Fitting an antibody Fv to a bacterial periplasmic heavy metal sensor

The site on this bacterial periplasmic heavy metal sensor poses a mixed chemical problem. Its helices carry many lysines and arginines, interspersed with glutamates, leucines and a phenylalanine. A binder that covers the hydrocarbon also takes water away from the neighbouring charges, and it has to make up that cost.

Target sequence: MGEELKKDRAESKRHMDNLKAELAKDSPDRVRIHEAINKMEAINTLIHLRRIDSLLDLRQLLTPKQREKFKRLGEKREHAMKKEGKKPRR

Starting Fv: VH: EVKLEESGGGLVQPGGSMKLSCVASGISLYLKFMSWVRQSPEKGLEWVAEIEPYLMGYATHYAASVKGRFTISRDDSKSSVYLQMNNLRPEDTGIYYCTTTDLLDEAMKYWGQGTSLTVSS VL: DIVLTQSPASLAVSLGQRATISCRASESLSDDVGDDLNWFQQRPGQPPKLLIYAADNLESGVPARFSGSGSGTDFSLNIHPMEEDDTAMYFCQQSEELPYTFGGGTKLEIK

Predicted starting complex, target first:
């Protein structure tokens, strides 16, 4: 599991680096730009979906009291992110 | 046996940079919040930074005194946590501990032995 | 940020007697699931060691002579009977909100 996430993140970063390199050219290729963006976003979407699925699996294993504790823990972090001016997690 | 081991501390000039590492053994970091806590005679114990587990999205949080200068990161496949410290100041001097909290509990149960950082001319 | 004020700053207690350390929070540490106040012991040259979590829960492996009490903004760590090994610094710490904060510490020693 950790190995798959690390590989997916590395590939997403590779496409981001390709995008940056193309944008730095005097005559950027729009096709390569579109491809880099699309591939990067597809990987990021898969990473996000996998995380949410794992979260849902965890919730099924929790007792009602543990679920409330987990909810409070998340709320504390959401409030901290707002105080830091970061966007809410999705 | 659970063990956290910090490394990377030392002597550095003001304005300099340093990267700390923390390696865990005997425990999986996957579901852990990982934090750095520092200690000095003048300020006592001071929480510095936290990185959330994967399930929470790996979000990071910082003490106001280090925000913008320090970056916490983790590599769960290597059982490691890092603290990149830039633009160091004399008040950053102290012993830096790596510590864990469980996903459902917020108590700092496991601590490393610490690595010393001195920021001085 | 939540400020934790410990008292006394220093305490000397005879062997076998009771040591009591207070921690006062600038804001309530109570929520729907409990009180987010923890106690740590630190001997010279060692990292902090968790003694009590969630105000009154004894951490595994910690002797029963340690106990925690309190709620809301006022908390206490109690050590009875006092033993030679209990000479150390003691810190309270809150995990109600980020940034987590620690008390200033109490130096406990044998009288």
């Amino acid at each position: 599991m950790g190995e798959e996430l690390k590989k997916d993140r590395a590939e997403s970063k590779r496409h981001m680096d390709n995008l940056k390199a193309e944008l730095a050219k005097d005559s950027p290729d729009r096709v390569r730009i579109h491809e880099a963006i699309n591939k990067m976003e597809a990987i990021n979407t898969l990473i996000h979906l996998r995380r949410i699925d794992s979260l849902l699996d965890l919730r099924q294993l929790l007792t009602p009291k543990q679920r409330e504790k987990f909810k409070r823990l998340g709320e504390k972090r959401e409030h901290a992110m707002k105080k830091e001016g970061k966007k809410p997690r999705r | 046996e659970v063990k956290l081991e910090e490394s990377g501390g030392g002597l550095v000039q003001p304005g300099g940079s340093m990267k700390l590492s923390c390696v865990a053994s005997g425990i999986s970091l996957y579901l852990k919040f990982m934090s750095w806590v520092r200690q000095s005679p003048e300020k006592g114990l001071e929480w510095v930074a936290e990185i959330e587990p994967y399930l929470m999205g790996y979000a990071t949080h910082y003490a106001a005194s280090v925000k913008g200068r320090f970056t916490i990161s983790r590599d769960d496949s290597k059982s490691s946590v890092y603290l990149q410290m830039n633009n160091l100041r004399p008040e950053d001097t102290g012993i830096y501990y790596c510590t864990t909290t469980d996903l459902l509990d917020e108590a700092m149960k496991y601590w490393g032995q610490g690595t010393s950082l001195t920021v001085s001319s | 940020d939540i400020v934790l004020t410990q008292s006394p700053a220093s305490l000397a207690v005879s062997l076998g007697q009771r040591a009591t350390i207070s921690c006062r929070a600038s804001e309530s540490l109570s929520d729907d699931v409990g009180d987010d106040l923890n106690w740590f012991q630190q001997r010279p040259g060692q990292p902090p060691k968790l003694l009590i979590y969630a105000a009154d829960n004894l951490e595994s492996g910690v002797p029963a002579r340690f106990s925690g009490s309190g709620s809301g903004t006022d908390f206490s760590l109690n050590i009875h009977p006092m033993e030679e090994d209990d000479t150390a610094m003691y810190f309270c710490q809150q995990s109600e909100e980020l940034p987590y904060t620690f008390g200033g510490g109490t130096k406990l020693e044998i009288k």

Residues are numbered sequentially along each chain, not by an antibody scheme. All structures and binding effects here are computed predictions, and none is a laboratory measurement. Each mutant is built on the best design so far, called the parent sequence, and compared with it.

The first mutant is light-chain L98Y. The leucine, in CDR-L3, rests against target R77 and A80, and its backbone hydrogen-bonds to target K83. With L98Y, the Fv is predicted to be a far poorer binder than the parent sequence. No reliable bound structure emerges, so the tyrosine's contacts are unknown. A long, rigid ring may not fit where leucine meets the helix. The leucine stays.

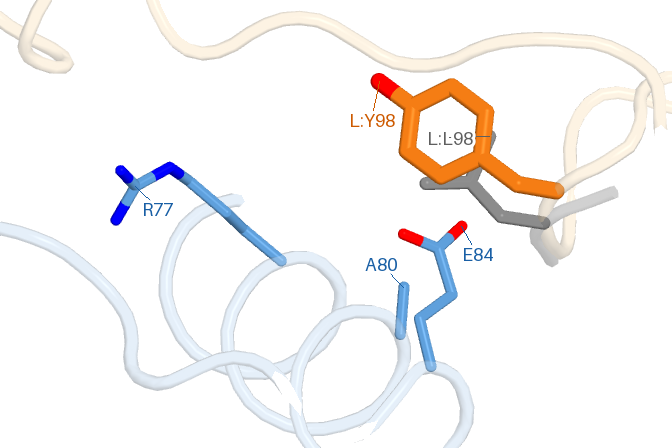
Light-chain L98Y beside target R77, A80 and E84, with the old side chain in gray, the new one in orange and target residues in blue. Throughout, dashed lines are the polar contacts of just the one model drawn; a bond that most other predictions lack is treated as absent in the text.

Light-chain Y100D replaces a CDR-L3 tyrosine that hydrogen-bonds to target R77. If it is built in, the target is expected to find the Fv a much looser partner, and the substitution is dropped. The complex cannot be modelled with confidence. Aspartate could in principle pair with arginine, but it is probably too short to reach here, and losing the ring may leave a gap.

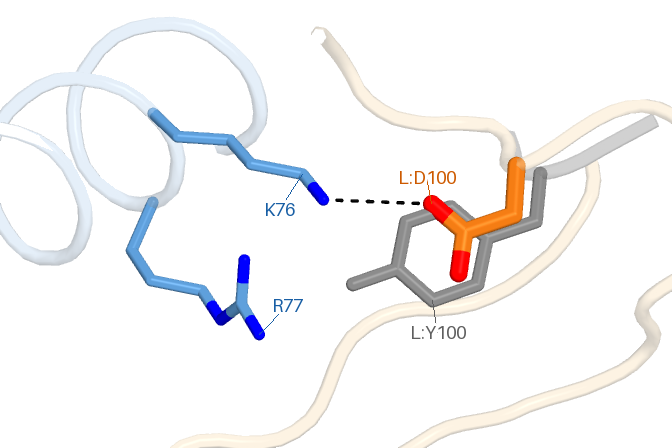
Light-chain Y100D with target K76 and R77.

The next mutant joins heavy-chain F33L+Y54W+L55Y with light-chain V33E. Heavy-chain F33 lies against target L73 and R77. Heavy-chain Y54 contacts target L5 and R51 and hydrogen-bonds to the latter's backbone, while heavy-chain L55 meets target S54, L55 and L58. Light-chain V33 touches target E68 and K69. This mutant shows greatly reduced predicted binding, with no dependable placement, and is set aside. Larger rings may crowd CDR-H2, or the new glutamate may repel target E68, but the effects cannot be separated.

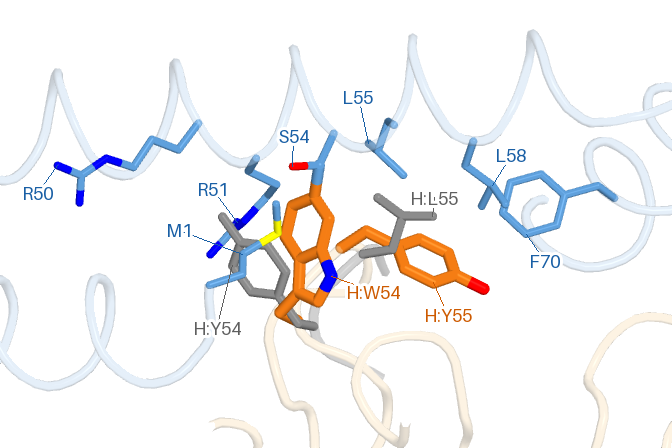
Heavy-chain Y54W+L55Y with target M1, R50, R51, S54, L55, L58 and F70.

Heavy-chain Y54K+M56I+A59Q+E106D alters two loops. In CDR-H2, Y54 contacts target L5 and R51, M56 touches target F70 and L73 and bonds through its backbone to target R89, and A59 grazes that same arginine. In CDR-H3, E106 touches target L73 and forms salt bridges with target K76 and R77. The computed result is a far poorer binder, so the parent sequence stands. The bound geometry is unresolved. A lysine beside target R51 could be repulsive, though any of the four substitutions may contribute.

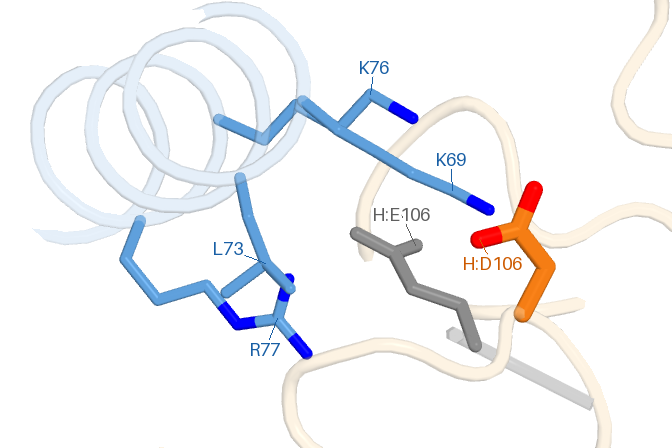
Heavy-chain E106D with target K69, L73, K76 and R77, the mutant being overlaid on the earlier design's pose.

Heavy-chain L55I moves a methyl branch in the side chain that sits against target S54, L55 and L58. The target is predicted to find this Fv a tighter partner, and L55I enters the parent sequence. The isoleucine only brushes target R51, S54, L55 and L58, so the contacts do not explain the gain. Branching nearer the backbone may steady CDR-H2.

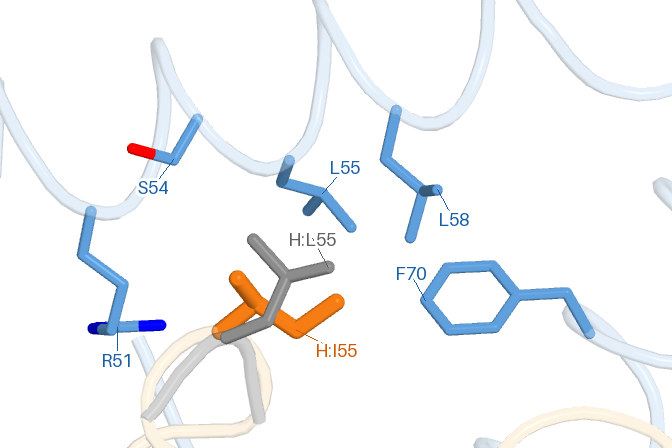
Heavy-chain L55I with target R51, S54, L55, L58 and F70.

Heavy-chain Y54F removes the hydroxyl from the tyrosine that contacts target L5 and R51 and bonds to the R51 backbone. The mutant shows essentially unchanged modelled binding and is not carried forward. Phenylalanine keeps both packing partners and adds target R50, while the hydrogen bond disappears and heavy-chain K67 loses its packing against target E84. The ring seems to matter more than the hydroxyl.

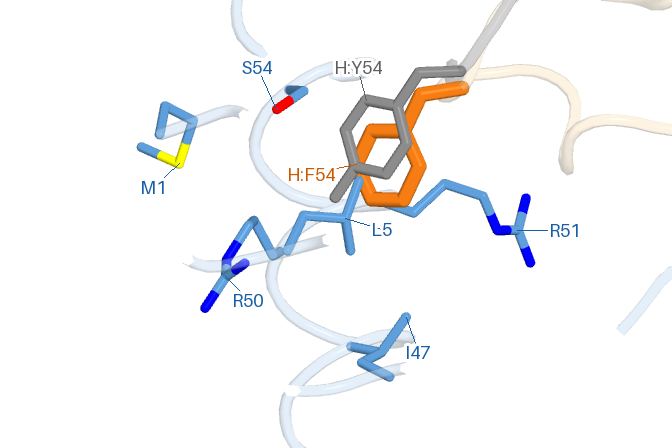
Heavy-chain Y54F with target M1, L5, I47, R50, R51 and S54.

Light-chain Y100W puts an indole in place of the phenol that hydrogen-bonds to target R77. The prediction is a better binder, and Y100W joins the parent sequence. Tryptophan lies against both target K76 and R77. Light-chain L98 also regains contact with target R77, while heavy-chain K67 no longer packs against target E84. A broad aromatic face suits the long stems and positive ends of lysine and arginine. Taken with the aspartate result, this suggests that the position benefits more from aromatic surface than from negative charge.

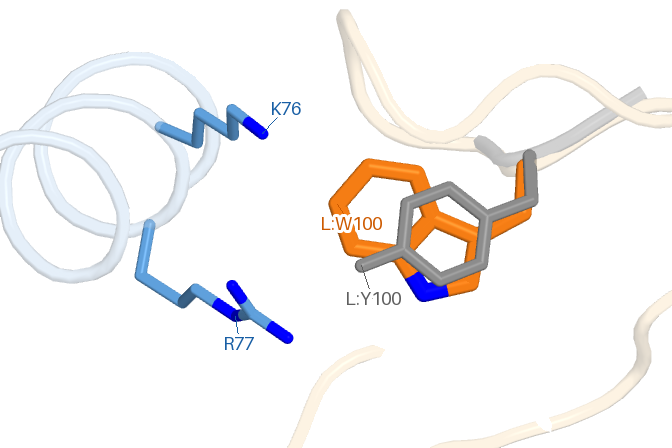
Light-chain Y100W with target K76 and R77.

Heavy-chain E106D, now alone, shortens the acid that bridges target K76 and R77. The target is expected to find the Fv much the same partner, and the parent sequence keeps glutamate. Aspartate holds both salt bridges and touches target L73. Either length apparently delivers the charge, which hints that E106D was not the main liability in the earlier combination.

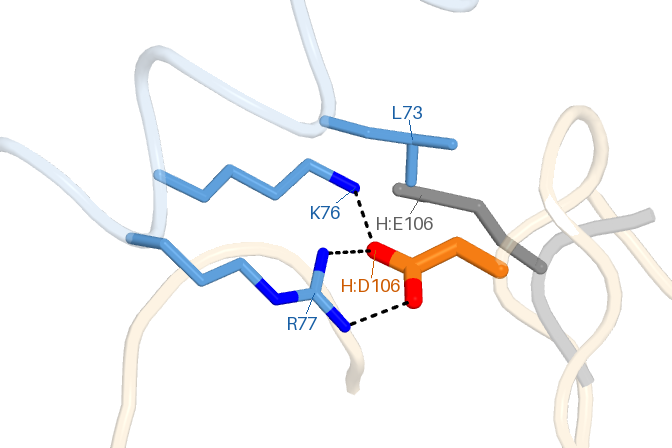
Heavy-chain E106D with target L73, K76 and R77.

Light-chain E96R reverses the charge of a CDR-L3 residue that forms a salt bridge with target R72. The mutant is computed to be on par with the parent sequence and is not adopted. The new arginine sits near target R72, positive against positive, and light-chain W100 loses contact with target K76. However, light-chain D36 picks up a salt bridge with target R72, which may offset those costs.

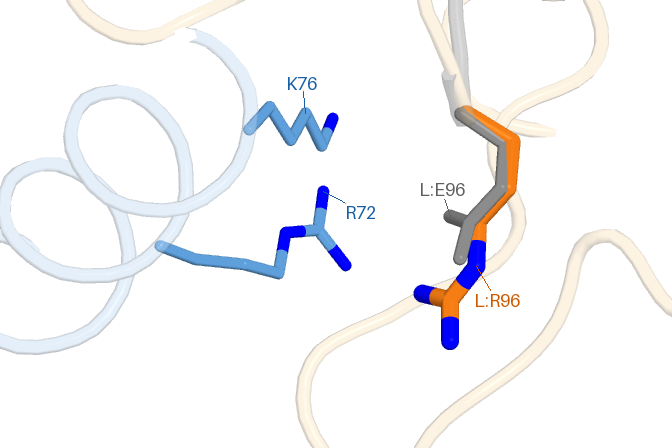
Light-chain E96R with target R72 and K76.

Heavy-chain G57N+L103I+E106D is next combined with light-chain E96R. Heavy-chain G57 only skims target R51 and R89, and heavy-chain L103, in CDR-H3, contacts target F70 and L73. Heavy-chain E106 pairs with target K76 and R77, and light-chain E96 with target R72. The target is predicted to find this Fv a tighter partner, and all four substitutions pass into the parent sequence.

Heavy-chain N57 now rests on target R51, heavy-chain I103 meets target L58 and F70, and heavy-chain L31 also reaches target L58. Heavy-chain D106 keeps both salt bridges and touches target L73. Light-chain R96 again lies near target R72, which light-chain D36 engages. Packing is lost between light-chain D31 and target R72, and between light-chain V33 and target K69. Since E106D and E96R were each neutral alone, the gain plausibly involves G57N or L103I, but neither is isolated and the four may act together.

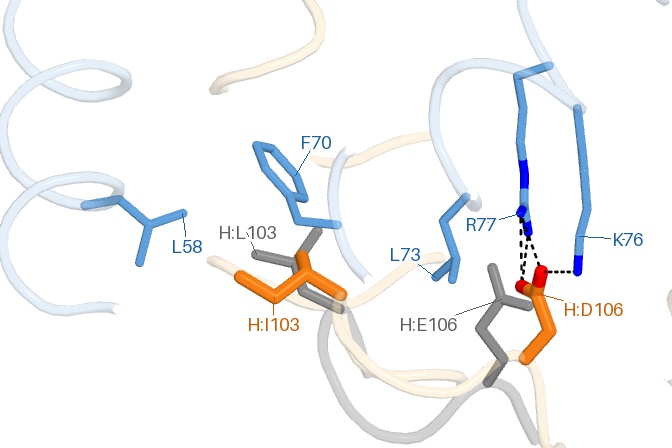
Heavy-chain L103I+E106D with target L58, F70, L73, K76 and R77.

Another mutant pairs heavy-chain I55L+L104F+D106L with light-chain L98W. In the heavy chain, I55 now contacts target S54, L55 and F70, L104 touches target Q66, and D106 bridges target K76 and R77 beside target L73. Light-chain L98 lies on target R77 and A80. The mutant shows sharply reduced predicted binding and is discarded. No trustworthy structure is available to inspect. Removing the acid from two basic partners is a plausible cause, as is placing another large ring at light-chain position 98.

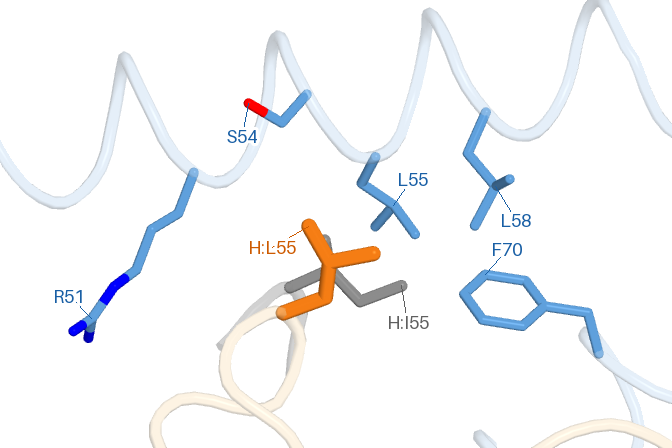
Heavy-chain I55L with target R51, S54, L55, L58 and F70.

Heavy-chain I55L+Y58L+L104F+D106I changes the same three heavy-chain positions along with Y58, a CDR-H2 residue that leans on target R9. This is predicted to be a far poorer binder, and the parent sequence is retained. Its position on the target is uncertain. Light-chain L98 is intact this time, which makes the lost acid a stronger suspect, although the two mutants also share I55L+L104F.

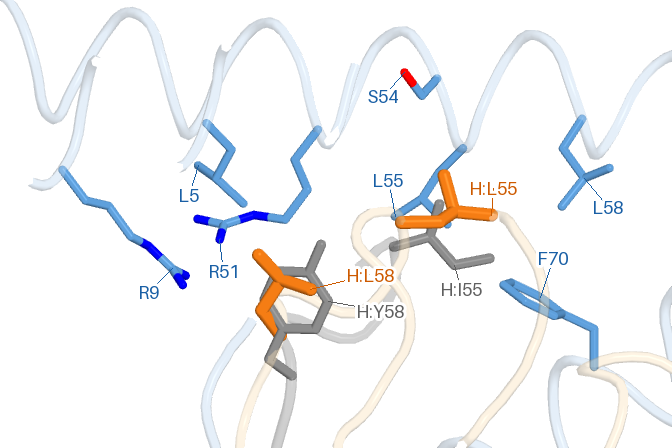
Heavy-chain I55L+Y58L with target L5, R9, R51, S54, L55, L58 and F70.

Heavy-chain N57H+D102E+D106Y comes with light-chain S95G. In the heavy chain, N57 contacts target R51, D102 grazes target L73, and D106 pairs with target K76 and R77. The light-chain S95 backbone hydrogen-bonds to target K76. The target is expected to find this Fv a much looser partner, so nothing is kept. The new contacts cannot be assigned reliably. The carboxylate at heavy-chain position 106 is again missing, but tyrosine's bulk, a more flexible CDR-L3 or the other substitutions could also matter.

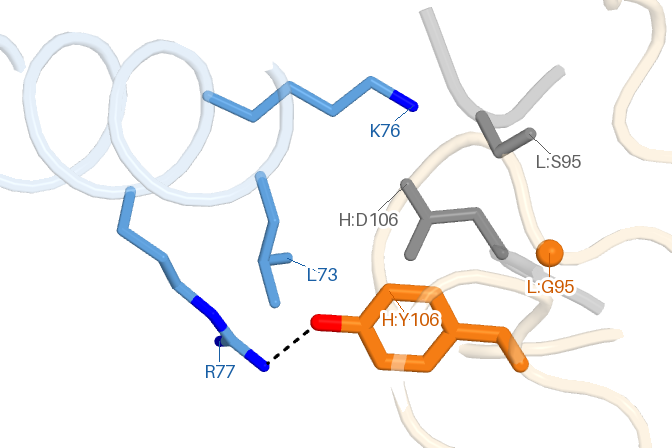
Heavy-chain D106Y and light-chain S95G with target L73, K76 and R77.

Heavy-chain Y54F returns on the current parent sequence, where the tyrosine touches target M1, L5 and R51 and bonds to the R51 backbone. The mutant shows about the same computed binding, and tyrosine stays. Phenylalanine contacts target L5, I47, R50 and R51, and heavy-chain Y30 gains a hydrogen bond to target S54. Heavy-chain I55 loses target L55, and heavy-chain S77 loses its bond to target K6. These shifts appear to cancel, again suggesting that the hydroxyl is dispensable.

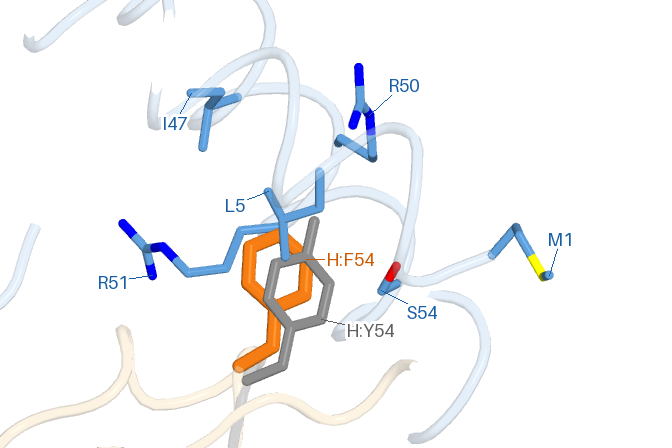
Heavy-chain Y54F among target M1, L5, I47, R50, R51 and S54.

Heavy-chain I55L+N57G+I103L with light-chain R96E restores four starting residues. Beforehand, heavy-chain I55 contacts target S54, L55 and F70, heavy-chain N57 meets target R51, heavy-chain I103 meets target L58 and F70, and light-chain R96 is near target R72. The prediction is a poorer binder, and the parent sequence holds.

Light-chain E96 recovers its salt bridge, heavy-chain L55 trades target F70 for target L58, and some packing appears elsewhere, including heavy-chain M56 on target F70. But heavy-chain G57 scarcely reaches target R51, and heavy-chain L103 and L31 both lose target L58. Those losses may outweigh the restored ion pair, though no single reversion can be blamed.

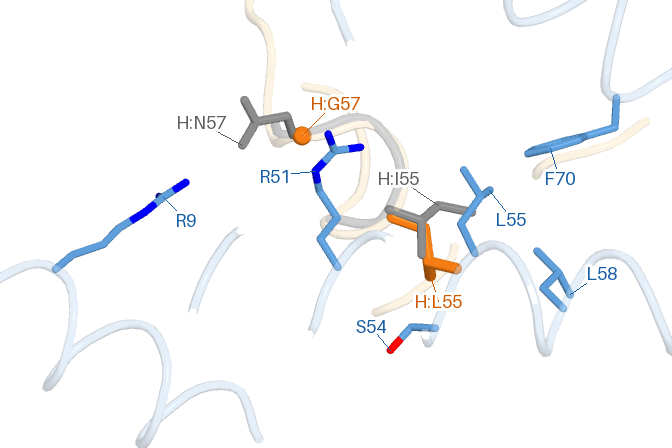
Heavy-chain I55L+N57G with target R9, R51, S54, L55, L58 and F70.

Heavy-chain N57L exchanges the amide lying against target R51 for a hydrocarbon of similar size. The target is predicted to find the Fv a far looser partner, and asparagine stays. Leucine still touches target R51, but heavy-chain L31 leaves target L58, heavy-chain Y54 loses its bond to the target R51 backbone, and heavy-chain D75 loses its salt bridge with target K6. Glycine and asparagine both adopt turn geometries that leucine disfavors, so a distorted CDR-H2 could account for these scattered losses.

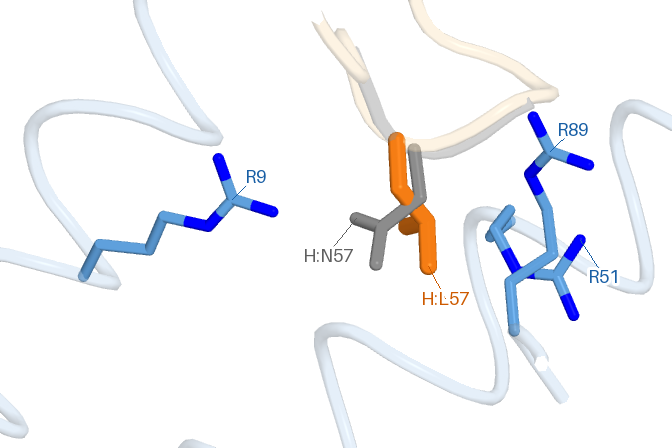
Heavy-chain N57L with target R9, R51 and R89.

The best design overall carries heavy-chain L55I+G57N+L103I+E106D and light-chain E96R+Y100W. It is predicted to bind far better than the starting Fv, and its interface is modelled with moderate confidence.

Final Fv: VH: EVKLEESGGGLVQPGGSMKLSCVASGISLYLKFMSWVRQSPEKGLEWVAEIEPYIMNYATHYAASVKGRFTISRDDSKSSVYLQMNNLRPEDTGIYYCTTTDILDDAMKYWGQGTSLTVSS VL: DIVLTQSPASLAVSLGQRATISCRASESLSDDVGDDLNWFQQRPGQPPKLLIYAADNLESGVPARFSGSGSGTDFSLNIHPMEEDDTAMYFCQQSRELPWTFGGGTKLEIK

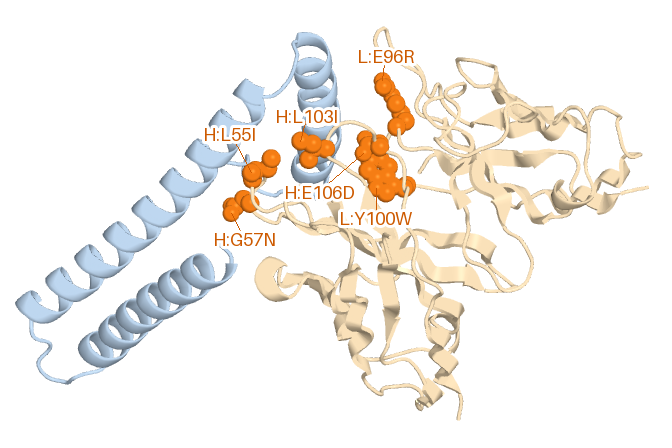
The whole final complex, with the target in pale blue, the binder in pale orange and the side chains that differ from the start as orange spheres.

The predictions favor a binder that surrounds target K76 and R77 with both acids and aromatic surface. Heavy-chain position 106 accepts aspartate or glutamate, alongside salt bridges from heavy-chain E50 and light-chain D36. Light-chain position 100 does best with tryptophan among the residues tried, and light-chain position 98 with leucine. Near target L55, L58 and F70, isoleucine is favored at heavy-chain position 55 and, less certainly, 103. Beside target R51, heavy-chain position 54 takes tyrosine or phenylalanine, and asparagine suits heavy-chain position 57. Light-chain position 96 tolerates either charge.

The predictions argue against aspartate at light-chain position 100, a large ring at light-chain position 98 and leucine at heavy-chain position 57. They also disfavor removing the acid at heavy-chain position 106, although that evidence comes only from mutants with several substitutions.